Target, an HD domain-containing protein from a marine sediment metagenome: MKKNVKELENLIKKVKEYNPNVDHQIITKAFNLAREKHDGQLRESGDPFISHPLGVANIVADLKLDTTSIVCSILHDIIEDTDISLSYVEKEFGKIAAIIVDGLTKINKISFETVEEEQAENLRKMMIAMSEDIRIILIKLSDRLHNMRTLSALSLERQKIKAKETIDIFIPLAHRLGISQVQRELEEKSRKMLLR

Starting binder, a nanobody: QVQLVESGGGLVQSGDSLRLSCTASGRTSSISTMGWYRQAPGKRRELVADITTRGRTNYADSVKGRFTISRDNTKDTVYLQMNSLKPEDTAVYYCNAARSHNGLAYWGKGTQVTVSS

A model of the two together, with the target as the first chain:
Amino acid sequence: MKKNVKELENLIKKVKEYNPNVDHQIITKAFNLAREKHDGQLRESGDPFISHPLGVANIVADLKLDTTSIVCSILHDIIEDTDISLSYVEKEFGKIAAIIVDGLTKINKISFETVEEEQAENLRKMMIAMSEDIRIILIKLSDRLHNMRTLSALSLERQKIKAKETIDIFIPLAHRLGISQVQRELEEKSRKMLLR
Amino acid sequence: QVQLVESGGGLVQSGDSLRLSCTASGRTSSISTMGWYRQAPGKRRELVADITTRGRTNYADSVKGRFTISRDNTKDTVYLQMNSLKPEDTAVYYCNAARSHNGLAYWGKGTQVTVSS
């Protein structure tokens, strides 16, 4: 509990470096909601689940993205994994945040362990889901990078599945969007996993 | 938001078979991996077997050839067929489900399996 509060303070300090006028209170509000609603949830590593939204938010901050992107990265799993509704997100964080969180929720439902014919349809579904706001795909790429950084808790077979998804789907998207720092790390981690 | 209910545990003799089942309910649409862990008294919880939506399986070395995991995606149910049971298989068996996109894990309350000689 106190560790993730320190991580929030470090996140806000990082965001202030490129956005001195950041509304740190809205970021704290999002964090407190996510911490409350994910309470008792665990990652496969055994870590408190809140470590994932914070990890994604840190990557989003490294990309120097806006406050709305930080808030939405903290909240990005809240609809799928808690009892929070999309209307609640809209009420508390605004329409734009709700659009972004909704898009991320829709992308998370798409299965990428599929045959070639289904991959084209899944790419189409993902493109439709992210069409509302470019921040949707930027946060999703950050989400994927955090997952690739934290693969060790998964069985080797599942790690290889994640690496193949990353190579087939997410690396091409990062390349198309010109996000070379994310693209390079995704490539390195995927190659490392498949050489095993 | 996901509840897991195990069944099928019990007391059996060495060499016997048991079949465990676990059904997931709630927001199950993004669960990609279901499986079984076990914990014997005084030991750490260990993976026994898991299976993805597409049927890819993984087994602990100690159970390969004796245990078979399977999954019915229409019922959100995973099964563990345990053959040639040994006293060393005695443990509480926990159902586990994980979301692929973020590593969120859910656990059942467990079912006791006891194998006597």

The site combined a loop around target Q41 to E44, an acidic patch of D77, E80 and D81 near F49, and a largely helical stretch from N147 to K162. The nanobody's CDR3 reached all three, with CDR1 and CDR2 adding contacts alongside. Residues are numbered sequentially along each chain, without an antibody numbering scheme. All structures were computed, so every effect on binding is a prediction rather than a measurement.

## Round 1: T33D and N102L

T33D and N102L, applied to the starting design, yielded a far looser predicted binder. Binder T33 had hydrogen-bonded to target R158, and binder N102 to target D77 and D81. The variant could not be placed reliably. Leucine's inability to bond to those acids was a plausible cause, and the starting design remained the reference, meaning the best design so far.

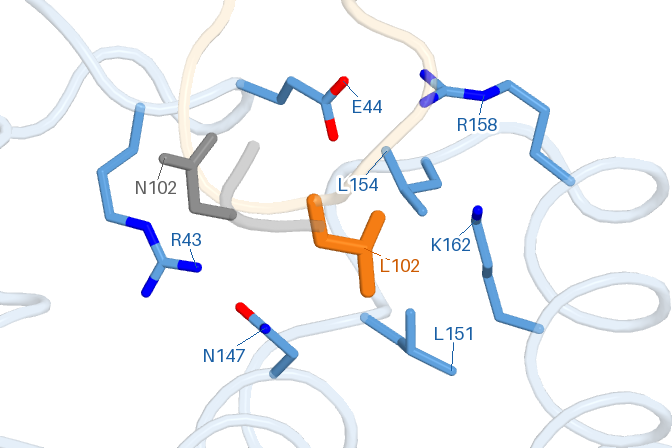
N102L near target R43, E44 and N147, with the old side chain gray, the new one orange and target residues blue. The close-ups each come from a single predicted structure, whose polar contacts are dashed; the text goes by what most predictions agree on, which may be fewer bonds.

## Round 2: S100L and G103Y

For the S100L and G103Y variant, predicted binding improved, and it became the reference. Binder L100 traded a side-chain hydrogen bond for packing against target R158 and K162. Y103 kept glycine's backbone bond to target E44, lay against R43, E44, N147, T150, L151 and L154, and bonded to the N147 backbone. Filling vacant space probably helped, although neither edit was tested alone.

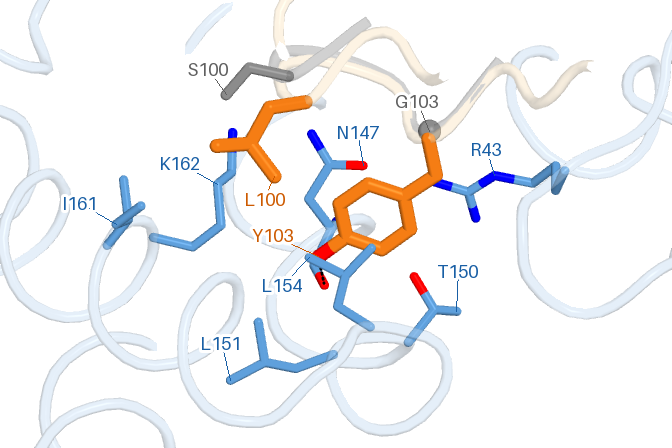
G103Y and S100L with target R43, N147, L151, L154 and K162.

## Round 3: R99N and Y103E

R99N and Y103E left predicted affinity diminished versus the reference. Binder N99 held target E80 and D81 by hydrogen bonds in place of salt bridges. E103 gained a salt bridge to target R43 but lost N147, T150 and L151, perhaps giving up more than it recovered. Neither edit was kept.

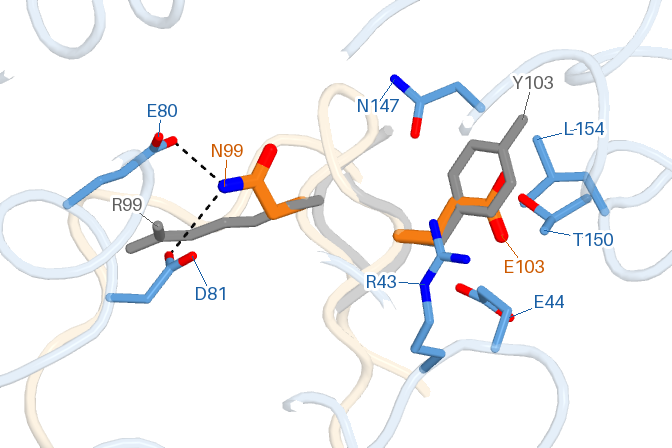
Y103E and R99N with target R43, E44, E80 and D81.

## Round 4: R99I and L104R

For the binder carrying R99I and L104R, modeled association was strongly disfavored relative to the reference, which stood. No dependable complex emerged. Isoleucine could offer target E80 and D81 no polar partner, and arginine may have fitted poorly where binder L104 had rested against target Q41, F49 and D81.

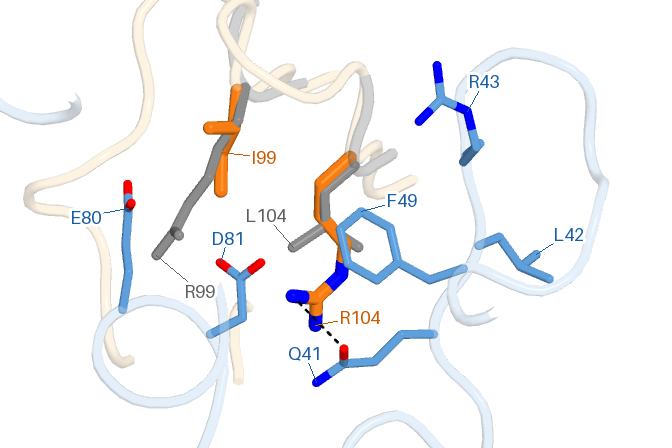
L104R and R99I with target Q41, F49, E80 and D81.

## Round 5: N102S and L104F

The N102S and L104F edits seemed to hurt predicted binding badly and were dropped. The binder's placement was too uncertain to interpret. Serine may have been too short to bridge target D77 and D81 as asparagine had, or phenylalanine too bulky beside target F49.

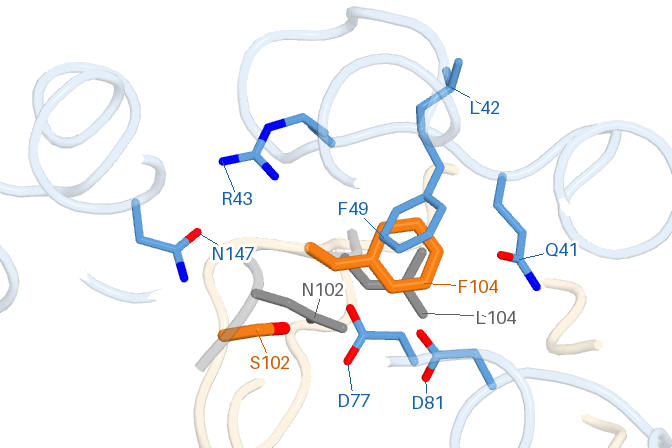
L104F and N102S with target Q41, F49, D77 and D81.

## Round 6: L100I and Y103R

L100I and Y103R yielded a much looser binder in the prediction and were discarded. Binder I100 lost leucine's packing against target R158 and K162. R103 hydrogen-bonded to target N147 and T150, but lost L151 and brought a positive charge close to R43, a likely source of repulsion.

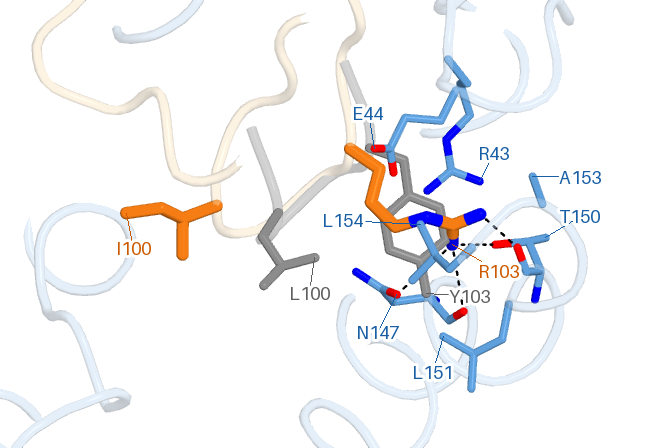
Y103R and L100I with target R43, N147, T150 and L154.

## Round 7: N96D and R99N

For the N96D and R99N variant, binding was predicted to persist about unchanged, and the reference stayed. Binder D96 turned a hydrogen bond with target R158 into a salt bridge, but sat near the like-charged target E44. N99 exchanged the salt bridges to target E80 and D81 for a hydrogen bond to E80. Gains and losses may have balanced.

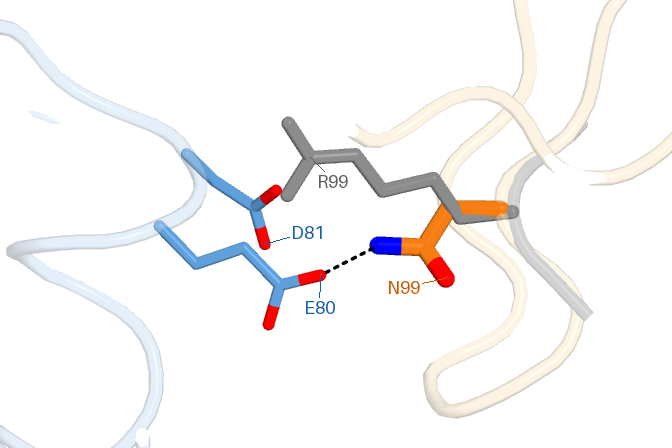
R99N with target E80 and D81.

## Round 8: L100S and Y103D

With L100S and Y103D, computed affinity was roughly retained, and the reference was kept. Binder S100 lost its packing, and D103 gave up target N147, T150 and L151. However, D103 formed salt bridges with both target R43 and K162, whereas glutamate had paired only with R43. That fuller pairing may have compensated.

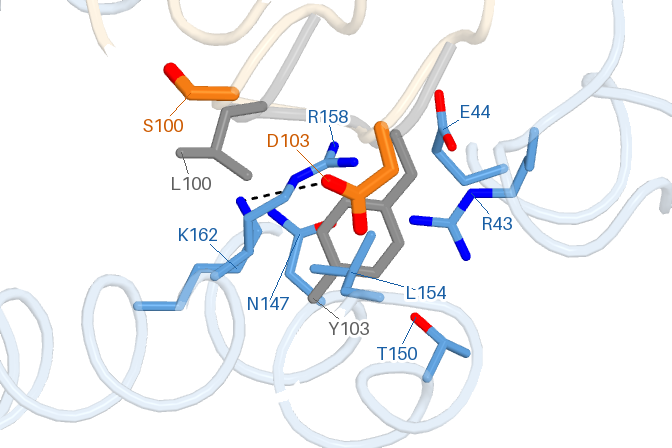
Y103D and L100S with target R43, E44, L154 and K162.

## Round 9: R56N and A105F

For the binder carrying R56N and A105F, predicted association was heavily disfavored, and both edits were set aside. The model settled on no trustworthy arrangement. Asparagine could not reproduce the salt bridge from binder R56 to target E157, and phenylalanine may have crowded the spot where binder A105 touched target E44 and bonded to the L42 backbone.

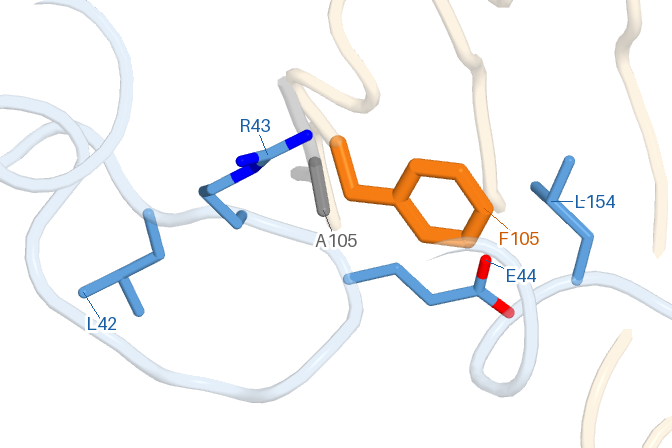
A105F with target L42, R43, E44 and L154.

## Round 10: T33I and L104V

The T33I and L104V edits appeared to hurt modeled binding severely and were not kept. Binder I33 still touched target R158 but could not hydrogen-bond to it. The shorter V104 reached target F49 while losing Q41 and D81. Either loss could have mattered.

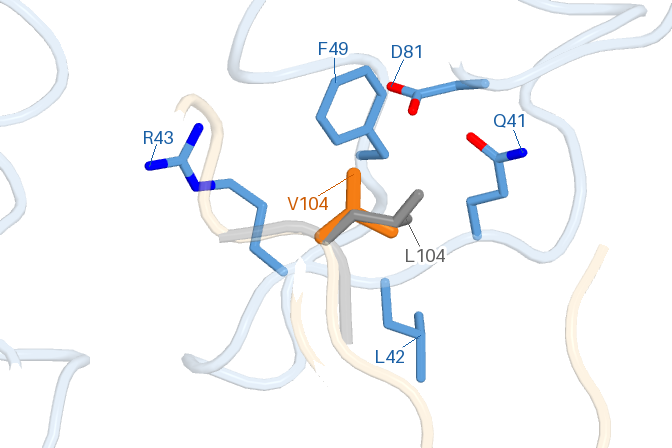
L104V with target Q41, F49 and D81.

## Round 11: N58S and L100I

N58S and L100I yielded a binder predicted to be about equivalent to the reference, which stayed. Binder S58 only grazed target S155 and E157, where asparagine had rested against E157. I100 kept just its backbone bond to target K162. Tolerance of isoleucine here pointed to Y103R as the main liability in round 6.

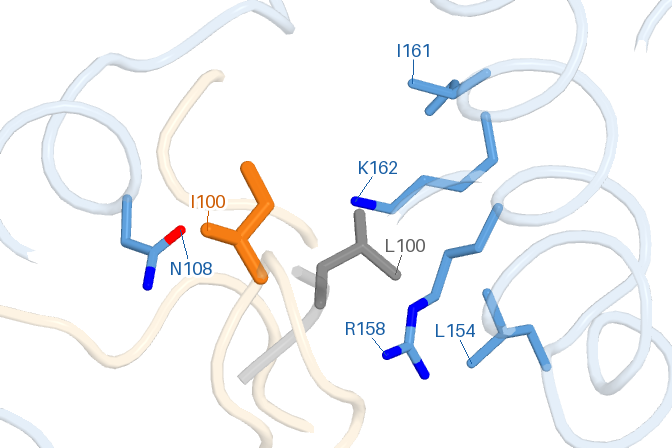
L100I with target L154, R158 and K162.

## Round 12: T33Y and L100I

For the T33Y and L100I variant, expected binding remained much the same, and neither edit was adopted. Binder Y33 leaned on target R158 without threonine's hydrogen bond, while I100 this time contacted target L154, R158 and K162. That hydrogen bond thus looked dispensable, casting suspicion on L104V in round 10.

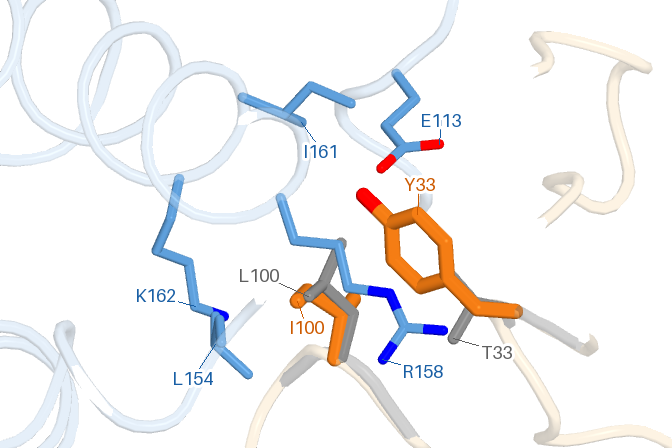
L100I and T33Y with target L154, R158 and K162.

## Round 13: N58V and R99N

With N58V and R99N, predicted affinity improved, and the variant became the reference. Binder V58 lay against target E157 as asparagine had. N99 replaced the salt bridges to target E80 and D81 with hydrogen bonds, and binder S30 gained a bond to target D81. Those polar changes had also appeared in round 3, so the contacts did not clearly explain the gain.

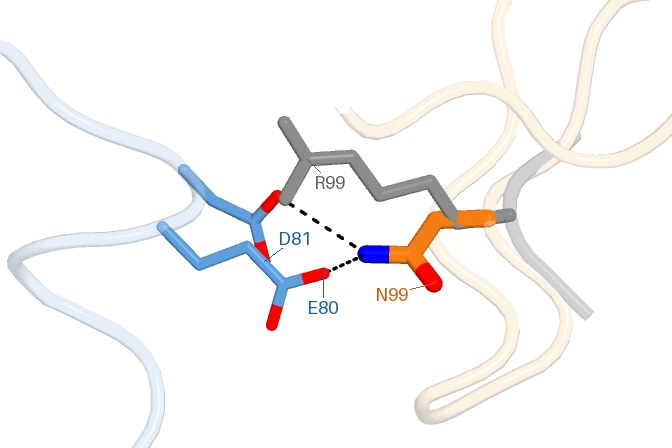
R99N beside target E80 and D81.

## Round 14: A98L and Y103F

For the binder carrying A98L and Y103F, computed association was favored over the reference, and both edits were carried forward. Binder A98 had scarcely reached the target, whereas L98 packed against target E44 and L154. F103 lost the hydrogen bond to target N147 and the packing with E44 and T150, but kept its ring against R43, N147, L151 and L154. Added nonpolar contact may have outweighed those losses.

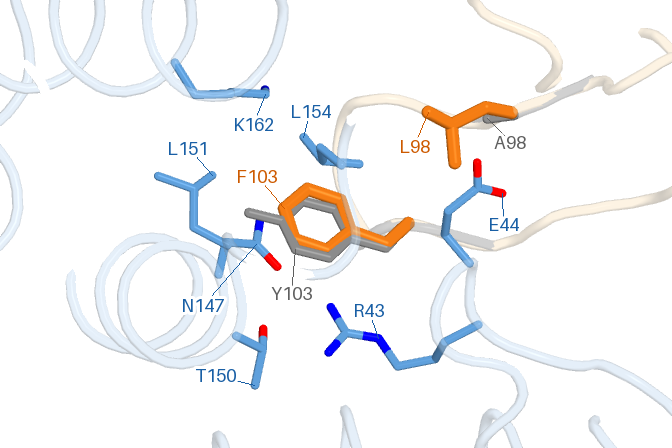
Y103F and A98L with target R43, E44, L151 and L154.

## Round 15: V58H and N102Y

The V58H and N102Y edits seemed to hurt predicted binding greatly, so the reference stood. Binder H58 preserved the contact with target E157. Y102 reached target H52 and H76 and bonded to E80 and N108, but surrendered the hydrogen bonds to D77 and D81. Wider contact apparently could not replace that specific pairing.

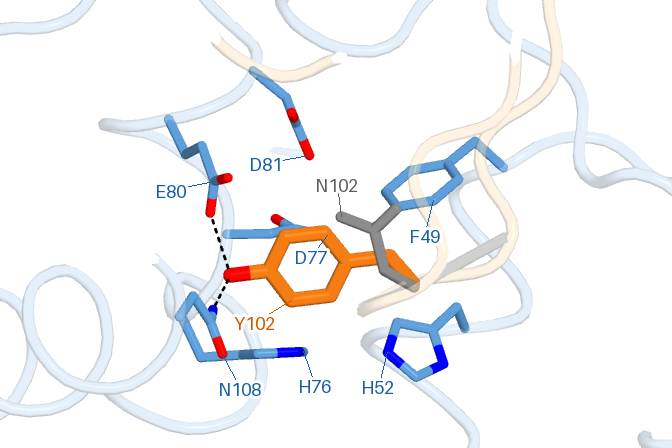
N102Y with target H52, H76, D77, E80, D81 and N108.

## Round 16: F103L and A105S

F103L and A105S yielded a far looser modeled binder and were rejected. Binder L103 still touched target R43 and L154 but lost N147 and L151. S105 kept alanine's contacts and added a hydrogen bond to target E44. The missing ring was the likelier cause, though a cost of burying serine could not be excluded.

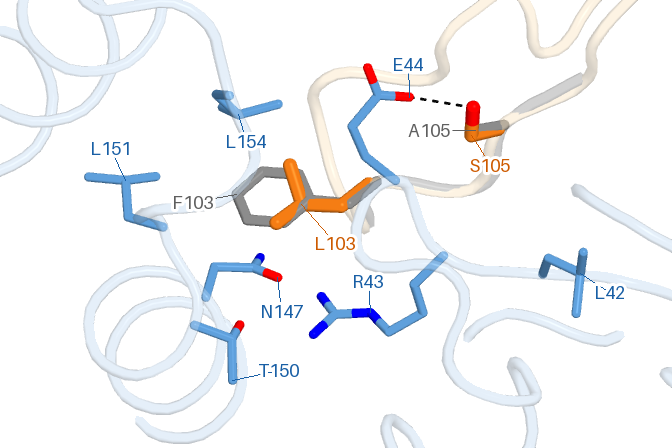
F103L and A105S with target L42, R43, E44, N147 and L151.

## The resulting design

The best design came from round 14. It carried N58V, A98L, R99N, S100L and G103F relative to the start, and was predicted to bind far better.

Its sequence: QVQLVESGGGLVQSGDSLRLSCTASGRTSSISTMGWYRQAPGKRRELVADITTRGRTVYADSVKGRFTISRDNTKDTVYLQMNSLKPEDTAVYYCNALNLHNFLAYWGKGTQVTVSS

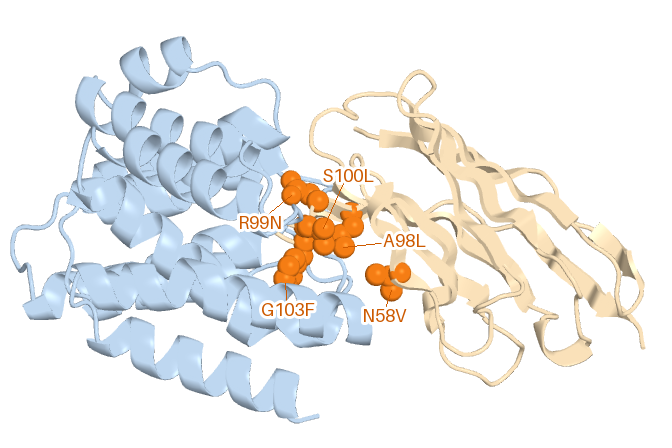
The whole final complex, with the target pale blue, the binder pale orange and side chains that differ from the start as orange spheres.

The predictions favored an interface carried by binder residues 98 to 105, with backbone bonds from positions 103 and 105 to target E44 and L42. They favored binder N102 bridging target D77 and D81, and binder L104 against target Q41, F49 and D81. Every replacement of either fared far worse, though always alongside another edit.

At binder position 103, they preferred an aromatic ring reaching target N147 and L151. Aspartate paired with target R43 and K162 was tolerated, while variants bearing arginine, glutamate or leucine lost ground. Binder position 99 suited a hydrogen-bond donor for target E80 and D81, with no need for a charge. Leucines at binder 98 and 100 and valine at 58 accompanied the gains, though position 100 accepted alternatives.

Overall, the predictions argued against disturbing binder N102 or L104, placing a positive charge beside target R43, or combining loss of binder R56 with a bulky residue at 105.